Biochemist: The target is the probable chemoreceptor glutamine deamidase CheD from unclassified Candidatus Altiarchaeales, possibly just one domain of it.

Target sequence: MPKKITIGMAEFRIVHNPCILEILGLGSCIAICLYDRKNRIAAMAHSMLPDSRNSAPGINPLRFVDKTVDAMLSSMNALGCKNRDIRAKICGGAEIFHNVPKLSDIGRQNIKAVRKKLRSKGIKIIAEDVGGSEGRSIWFDTETGDVVISKIHKPTITI

Starting minibinder: DEEEEEEEEEEFTVHGKRFKIIMRMPDKELREEIKEGVKDILESADEEDLDDQFQLLKNDDEQIIAYLLDEANADEDDEDDRHPDIQLSLEELN

Co-folded model of the target and the binder:
């Protein structure tokens, strides 16, 4: 029975062994799933804000997509992974609060930020399920590389 | 009253479950918009989906706080107040 690990807000995990990495209740945040099939190393992150613009000292840098990608890749590179061998799948970035103009664009900005950052690092994004207006829960199977996605009132999909 | 203007809490019931939302932030219009958005999402959910929507909203609460704090920290005019007192929490009561 595969071990299941829940990824919390502003966290990431790197695993060497087969397991299920999950995020429950993914709204405007972005989930970043990285997999190196050659080295059998996977990582998953739950990031909240598009970039670390004017962040003050002491703020958890993993809140920000740009810092999160940097940390994930630095850790995977230290374990012998090369960026050209890493594949990404991304999920999330929904617009949850339609009636709150101040908050309505955060999801779209997260999608834009993660695409830009991964591509600038030479990481291919091979699948996406982003945007829309519904929350998601996702399960990343680190043995197969599959990401299972559940949205309210919709059948589950695998990417 | 003027001090309660920045702090608000409200209890409500959806599908027989009781919830409480607690907010502390200076923008009254934003508090009202968030409160109505939270209630709309929970009230629109079928009973079987309520737990999933609750988890989604709890995560969104944390993101909203992070966003508002990050926005406040972009202004370096006041070093003594680099982390304004912002609270947003959604709780299930029993």

Structural biologist: Every structure and binding outcome here is computed, not measured.

Biochemist: Is there any binding benefit from swapping H to N at binder position 83?

Structural biologist: None. It's a large predicted liability. H83 sits in a loop with no steady hold on the target, yet the mutant has no reliable binding pose. The contacts don't explain that.

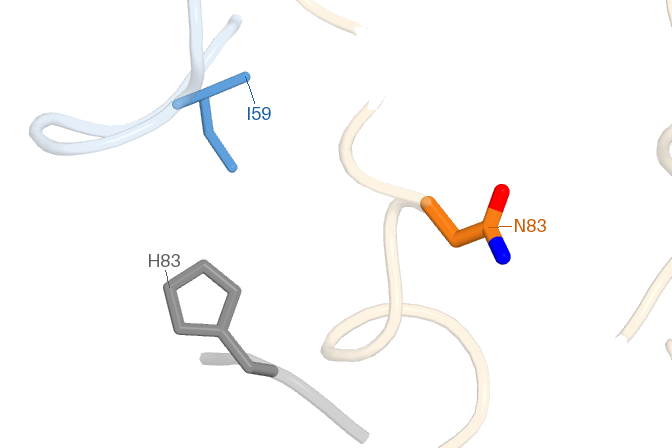
H to N at position 83, overlaid on the parent's pose near target I59, with the old side chain gray, the new one orange and target residues blue. Only one of the repeated predictions is pictured each time, with dashes for its possible hydrogen bonds; some don't hold up in repeat predictions, and the text doesn't count them.

Biochemist: How's binding affected by Q to N at position 63?

Structural biologist: Negatively, in the prediction. Binder Q63, on helix 2, lies against target S28, C29 and M48 and hydrogen-bonds to the M48 backbone. Asparagine still touches C29 and M48 but bonds to S28 instead. Binder D60 also gains hydrogen bonds to S28, while binder I41 and Q55 lose target F97 and L24, respectively. The shorter side chain may lack the reach this site needs.

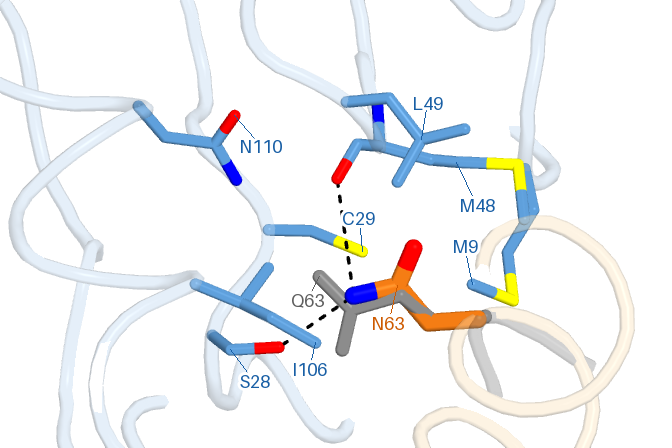
Q to N at position 63, among target residues including S28, C29 and M48.

Biochemist: Will the target be bound less tightly after G to Q at position 37, I to V at 41 and D to N at 46?

Structural biologist: Yes, far less tightly by prediction, with no dependable pose. In the parent sequence, G37 on helix 1 grazes target F97 and N99, I41 rests on F97, and the binder's loop residue D46 hydrogen-bonds to target H153. Reshaping the surface around F97 could be the trouble, but the swaps aren't separated.

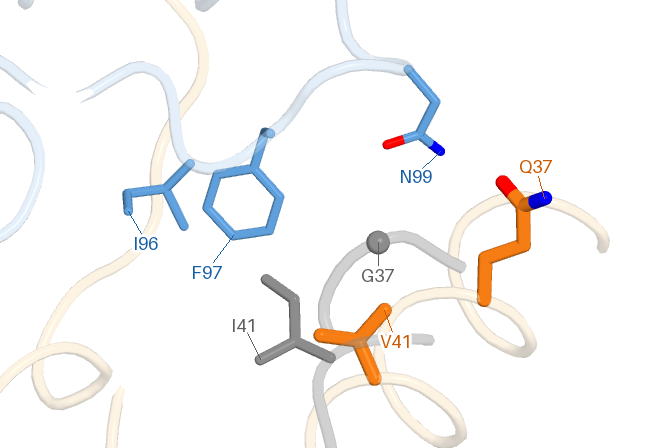
G to Q at position 37 and I to V at 41, overlaid on the parent's pose beside target I96, F97 and N99.

Biochemist: If the mutant with A to Y at position 66 were built, would it bind better than the parent sequence?

Structural biologist: Probably not; they're predicted to be about even. A66 on helix 2 touches target R63. Tyrosine keeps that contact, adds a hydrogen bond to it and reaches target I59, while binder E62 gains a salt bridge to R63. The extra contacts bring no clear advantage, so alanine stays.

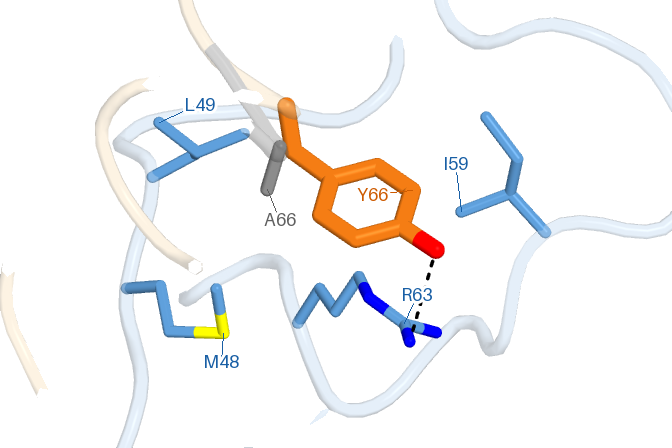
A to Y at position 66, with target M48, L49, I59 and R63.

Biochemist: Any benefit from E to Y at position 33, L to I at 57 and E to Q at 62?

Structural biologist: None. Predicted binding is far worse, and no convincing complex emerges. Originally, binder E33 meets target V100, L57 meets target F97, and E62 meets target M9. Added bulk, altered branching or lost negative charge could each contribute.

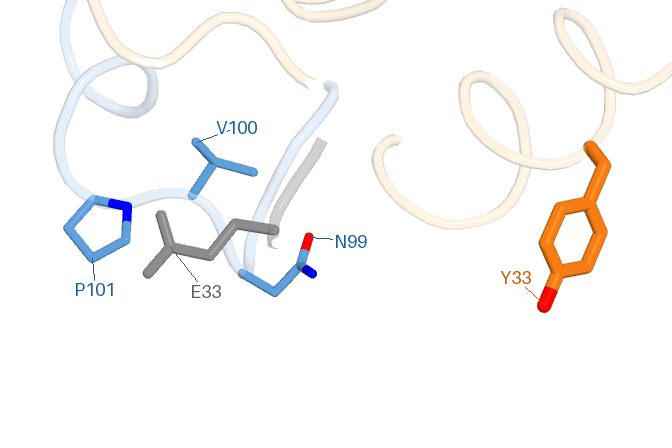
E to Y at position 33, overlaid on the parent's pose near target N99, V100 and P101.

Biochemist: How's binding affected by L to N at position 30, Q to M at 55 and N to W at 73?

Structural biologist: Very negatively in the prediction, which can't place the binder with confidence. Before the swaps, L30 leans on target K102, Q55 contacts target L24, and N73 just brushes target N54. A small polar amide may be a poor substitute for leucine against the lysine, though any of the swaps could be responsible.

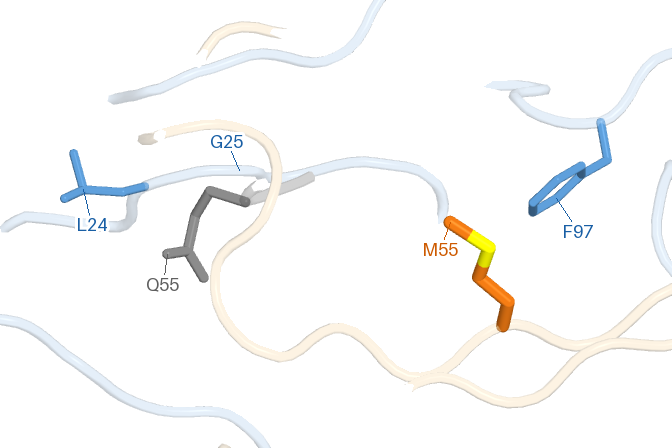
Q to M at position 55, overlaid on the parent's pose with target L24, G25 and F97.

Biochemist: Will the target be bound less tightly after V to T at position 38?

Structural biologist: No, more tightly, as modelled. V38 on helix 1 sits against target F97, whereas threonine hardly touches it. Threonine has a similar shape, with a hydroxyl replacing a methyl, but the contacts don't account for the gain. T38 joins the parent sequence.

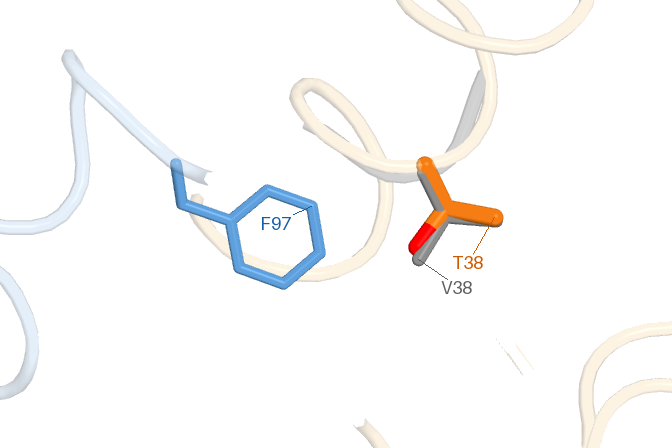
V to T at position 38, beside target F97.

Biochemist: Would a mutant with I to V at position 64 beat that new parent?

Structural biologist: Probably not; it's predicted to fall far short. I64 on helix 2 nestles against target F97 and L103, but valine only skims F97. The pose shifts, and the binder loses the backbone hydrogen bond from E33 to target N99, along with the contacts of Q55 with target L24 and N59 with target M9. Isoleucine's extra carbon seems to help seat the helix on this hydrophobic patch.

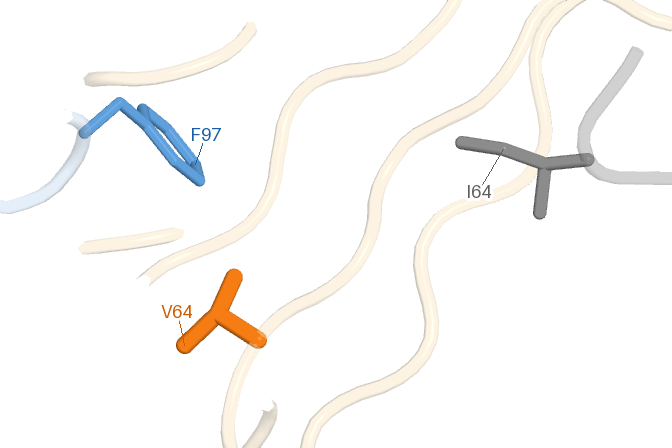
I to V at position 64 near target F97, with the parent overlaid on the mutant's pose.

Biochemist: Any binding benefit from E to Q at position 33, Q to L at 53 and E to T at 62?

Structural biologist: None. They're a heavy predicted liability. Binder Q33 keeps target V100 but loses the backbone hydrogen bond to N99. Position 53 still touches target I152, while 62 lets go of target M9. In the shifted pose, binder L56 gains target G27, and D60 gains target M9 and L26. However, binder Q55 and N59 lose their holds on target L24, and N59 also leaves M9. The new contacts apparently don't compensate.

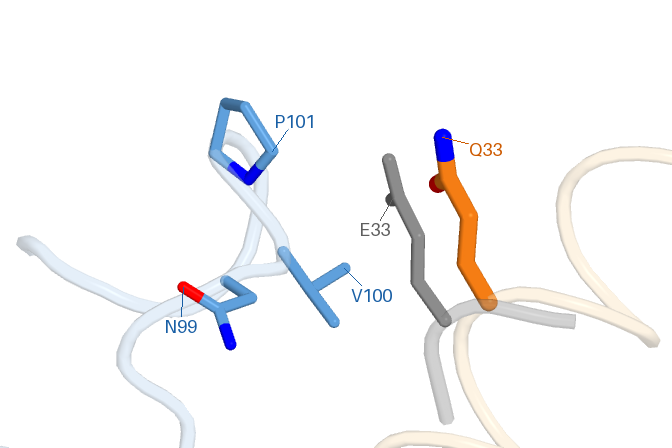
E to Q at position 33, with target N99, V100 and P101.

Biochemist: What happens to binding with E to L at position 33, L to Y at 56 and N to Y at 59?

Structural biologist: It's predicted to drop sharply, with no trustworthy pose. In the parent, E33 engages target N99 and V100, and L56 fits against target G25, I96 and G135. Binder N59 touches target M9 and hydrogen-bonds to the backbone of L24 and G25. Tyrosines may be too bulky so near the target's main chain, though neither is tried alone.

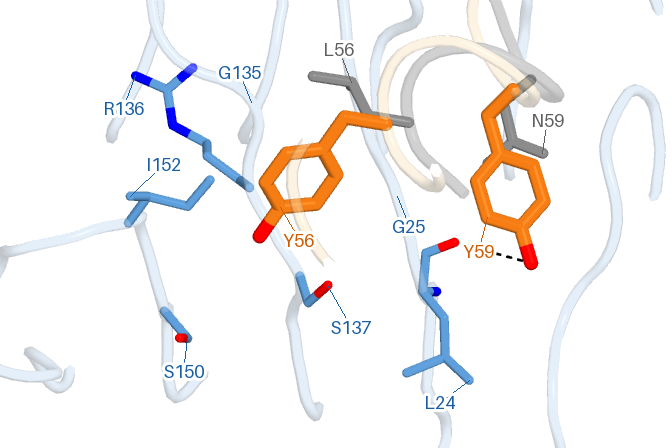
L to Y at position 56 and N to Y at 59, among target residues including L24, G25 and G135.

Biochemist: Will the target be held less tightly after Q to I at position 55?

Structural biologist: Yes, much less tightly by prediction. Q55 on helix 2 lies against target L24, and the mutant finds no secure placement. A leucine neighbor might seem to invite a hydrophobic residue, but isoleucine branches close to the backbone and may fit worse than flexible glutamine.

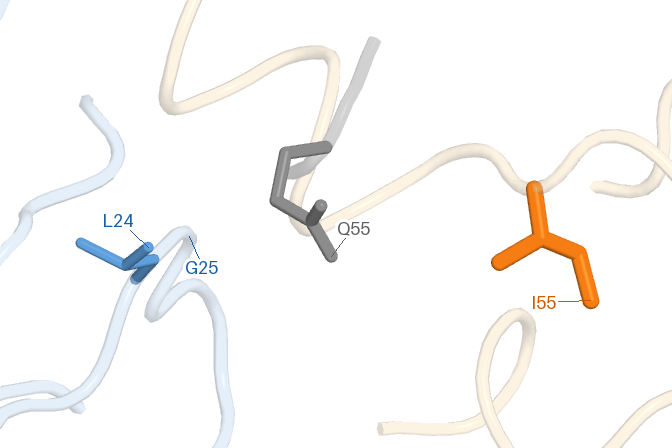
Q to I at position 55, overlaid on the parent's pose beside target L24 and G25.

Biochemist: If built, would a mutant with E to K at position 32, Q to A at 53 and E to P at 62 outbind the parent sequence?

Structural biologist: Probably not; it's expected to trail badly. Position 32 has no stable target contact either way, and alanine at 53 barely reaches target I152. P62 trades target M9 for a glancing touch on F97. Binder Y67 and L68 lose target K102, and D70 loses target L49. Proline may distort helix 2, but its effect isn't isolated.

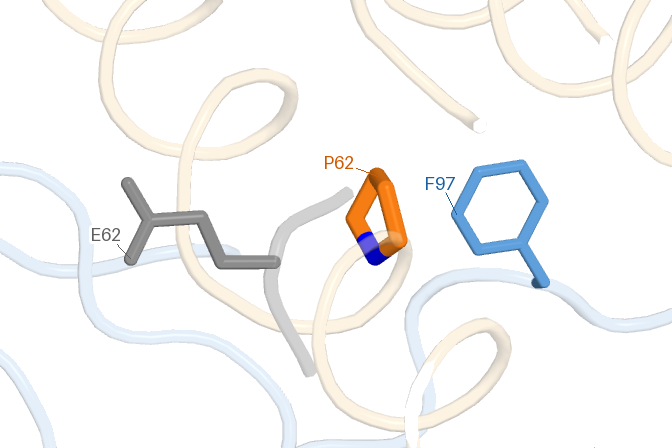
E to P at position 62 near target F97, with the parent overlaid on the mutant's pose.

Biochemist: Does binding gain anything from E to L at position 76?

Structural biologist: Nothing. It's a large predicted loss. Neither side chain at this loop position steadily touches the target. Binder D70 loses target L49, but that hardly explains so big a drop.

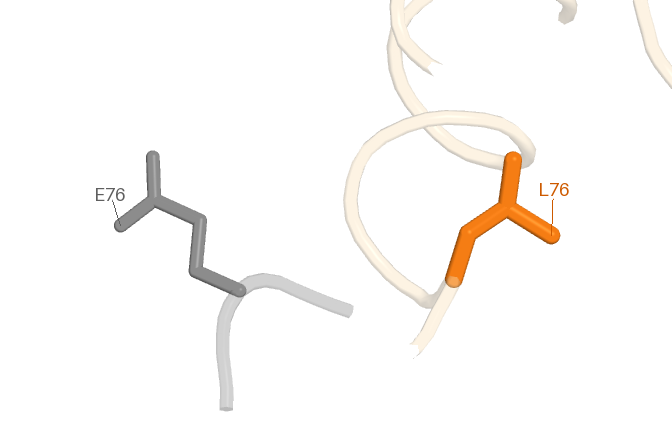
E to L at position 76, with the parent overlaid on the mutant's pose and no target residue near enough to draw.

Biochemist: How's binding affected by E to Y at position 36, A to M at 66 and E to V at 71?

Structural biologist: Very negatively, as computed, and the pose is uncertain. In the parent, E36 grazes target N99, A66 touches target R63, and E71 forms a salt bridge with target K102. Valine can't make that bridge, which is a plausible but unisolated cause.

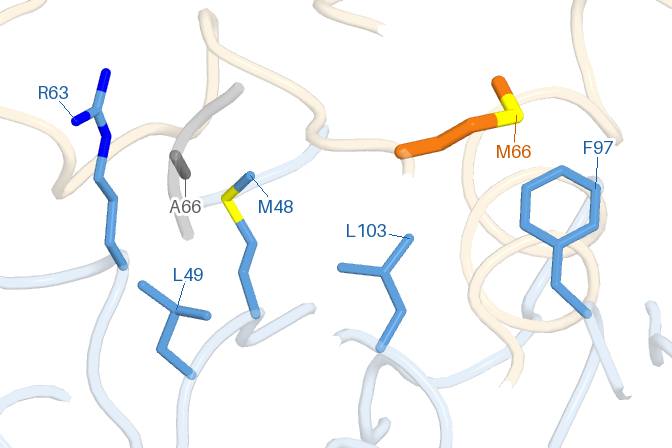
A to M at position 66, overlaid on the parent's pose near target residues including M48, L49 and R63.

Biochemist: Will binding be looser after E to Q at position 33, E to D at 62 and D to H at 70?

Structural biologist: Yes, far looser in the prediction, with no credible complex. The parent's E33 holds target N99 and V100, its E62 touches target M9, and its D70 rests on target L49 and F64. Without a reliable pose, I can't say which change matters.

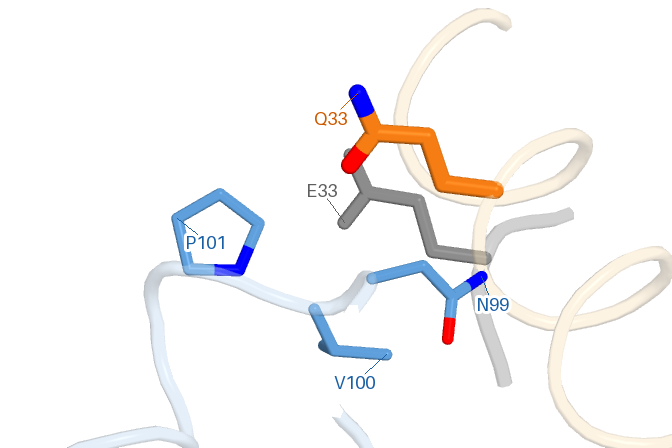
E to Q at position 33, overlaid on the parent's pose beside target N99, V100 and P101.

Biochemist: Suppose we built D to E at position 60, Q to L at 63 and D to H at 70. Would that beat the parent sequence?

Structural biologist: Most likely, yes; predicted binding improves, and all three helix 2 swaps enter the parent sequence. D60 only brushes target I96 and F97, whereas the longer glutamate presses against them and S28, hydrogen-bonding to that serine's side chain and backbone. Leucine at 63 gives up the bond to target M48's backbone, keeps contact with S28, C29 and M48, and adds hydrophobic I106. Histidine at 70 keeps target F64 and exchanges L49 for S55. Binder L30 also gains target L103. Better filling around S28 may explain the gain, but no single swap can claim it.

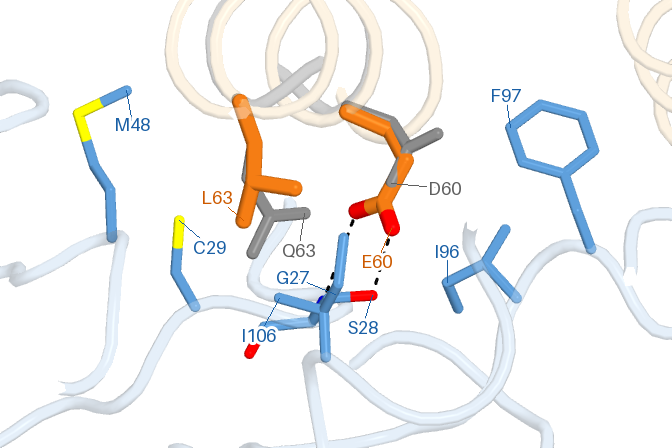
Q to L at position 63 and D to E at 60, among target residues including S28, M48, F97 and I106.

Biochemist: Any binding benefit from E to T at position 62 by itself?

Structural biologist: None. It's a severe predicted liability. E62 lies against target M9, and with threonine no reliable pose remains. Losing the charge could matter, as could placing a beta-branched residue in helix 2.

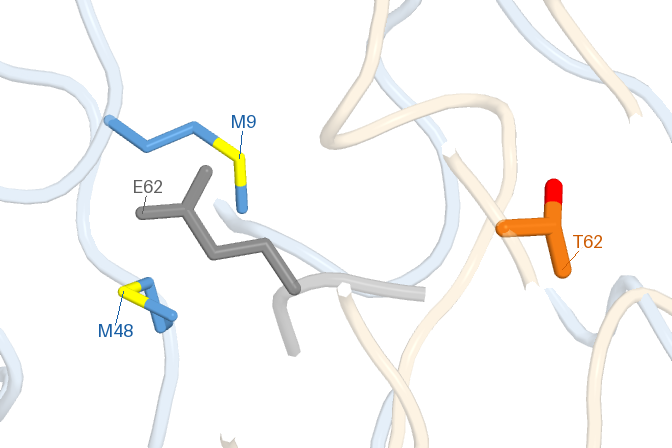
E to T at position 62, overlaid on the parent's pose near target M9 and M48.

Biochemist: How's binding affected by E to D at position 62?

Structural biologist: It isn't, really, as modelled. Aspartate touches target M9 as glutamate does, which suggests charge matters more than length in this parent. E62 stays.

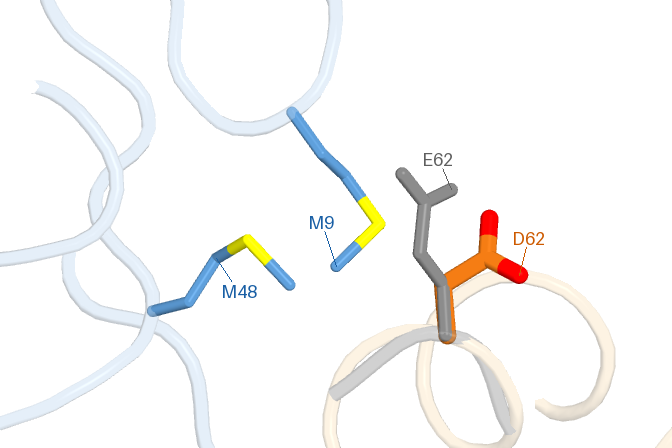
E to D at position 62, with target M9 and M48.

Biochemist: Which design comes out best overall?

Structural biologist: The one carrying T38, E60, L63 and H70. It's predicted to bind far better than the start, with a confidently modelled interface.

Its sequence: DEEEEEEEEEEFTVHGKRFKIIMRMPDKELREEIKEGTKDILESADEEDLDDQFQLLKNEDELIIAYLLHEANADEDDEDDRHPDIQLSLEELN

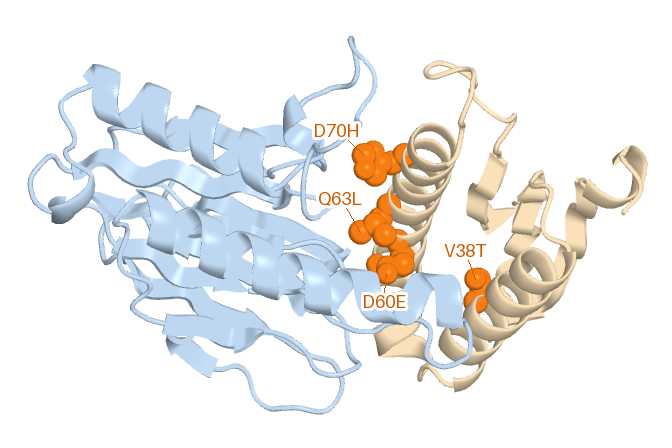
The whole final complex, target pale blue and binder pale orange, with side chains that differ from the start as orange spheres.

Biochemist: So what does this target want from a binder?

Structural biologist: The predictions favor an interface carried by helix 2, supported by helix 1. Hydrophobic binder residues L30, I34, I41, L57, I64 and Y67 cover target F97 and L103, and position 64 prefers isoleucine to the smaller valine. Along target L24 and G25, they favor keeping the binder's flexible Q55, aliphatic L56 and hydrogen-bonding N59. They also favor threonine at 38, an acidic residue at 62, and the combination of long, acidic E60, hydrophobic L63 and H70. Binder E71 retains its salt bridge with target K102.

They argue against asparagine at 63, isoleucine at 55 and threonine at 62. Tyrosines at 56 and 59 and proline at 62 look risky too, though only from combined swaps. Extra contacts, as at 66, don't guarantee better predicted binding, and binder loop residues E76 and H83 aren't safe to change just because they lack steady target contacts.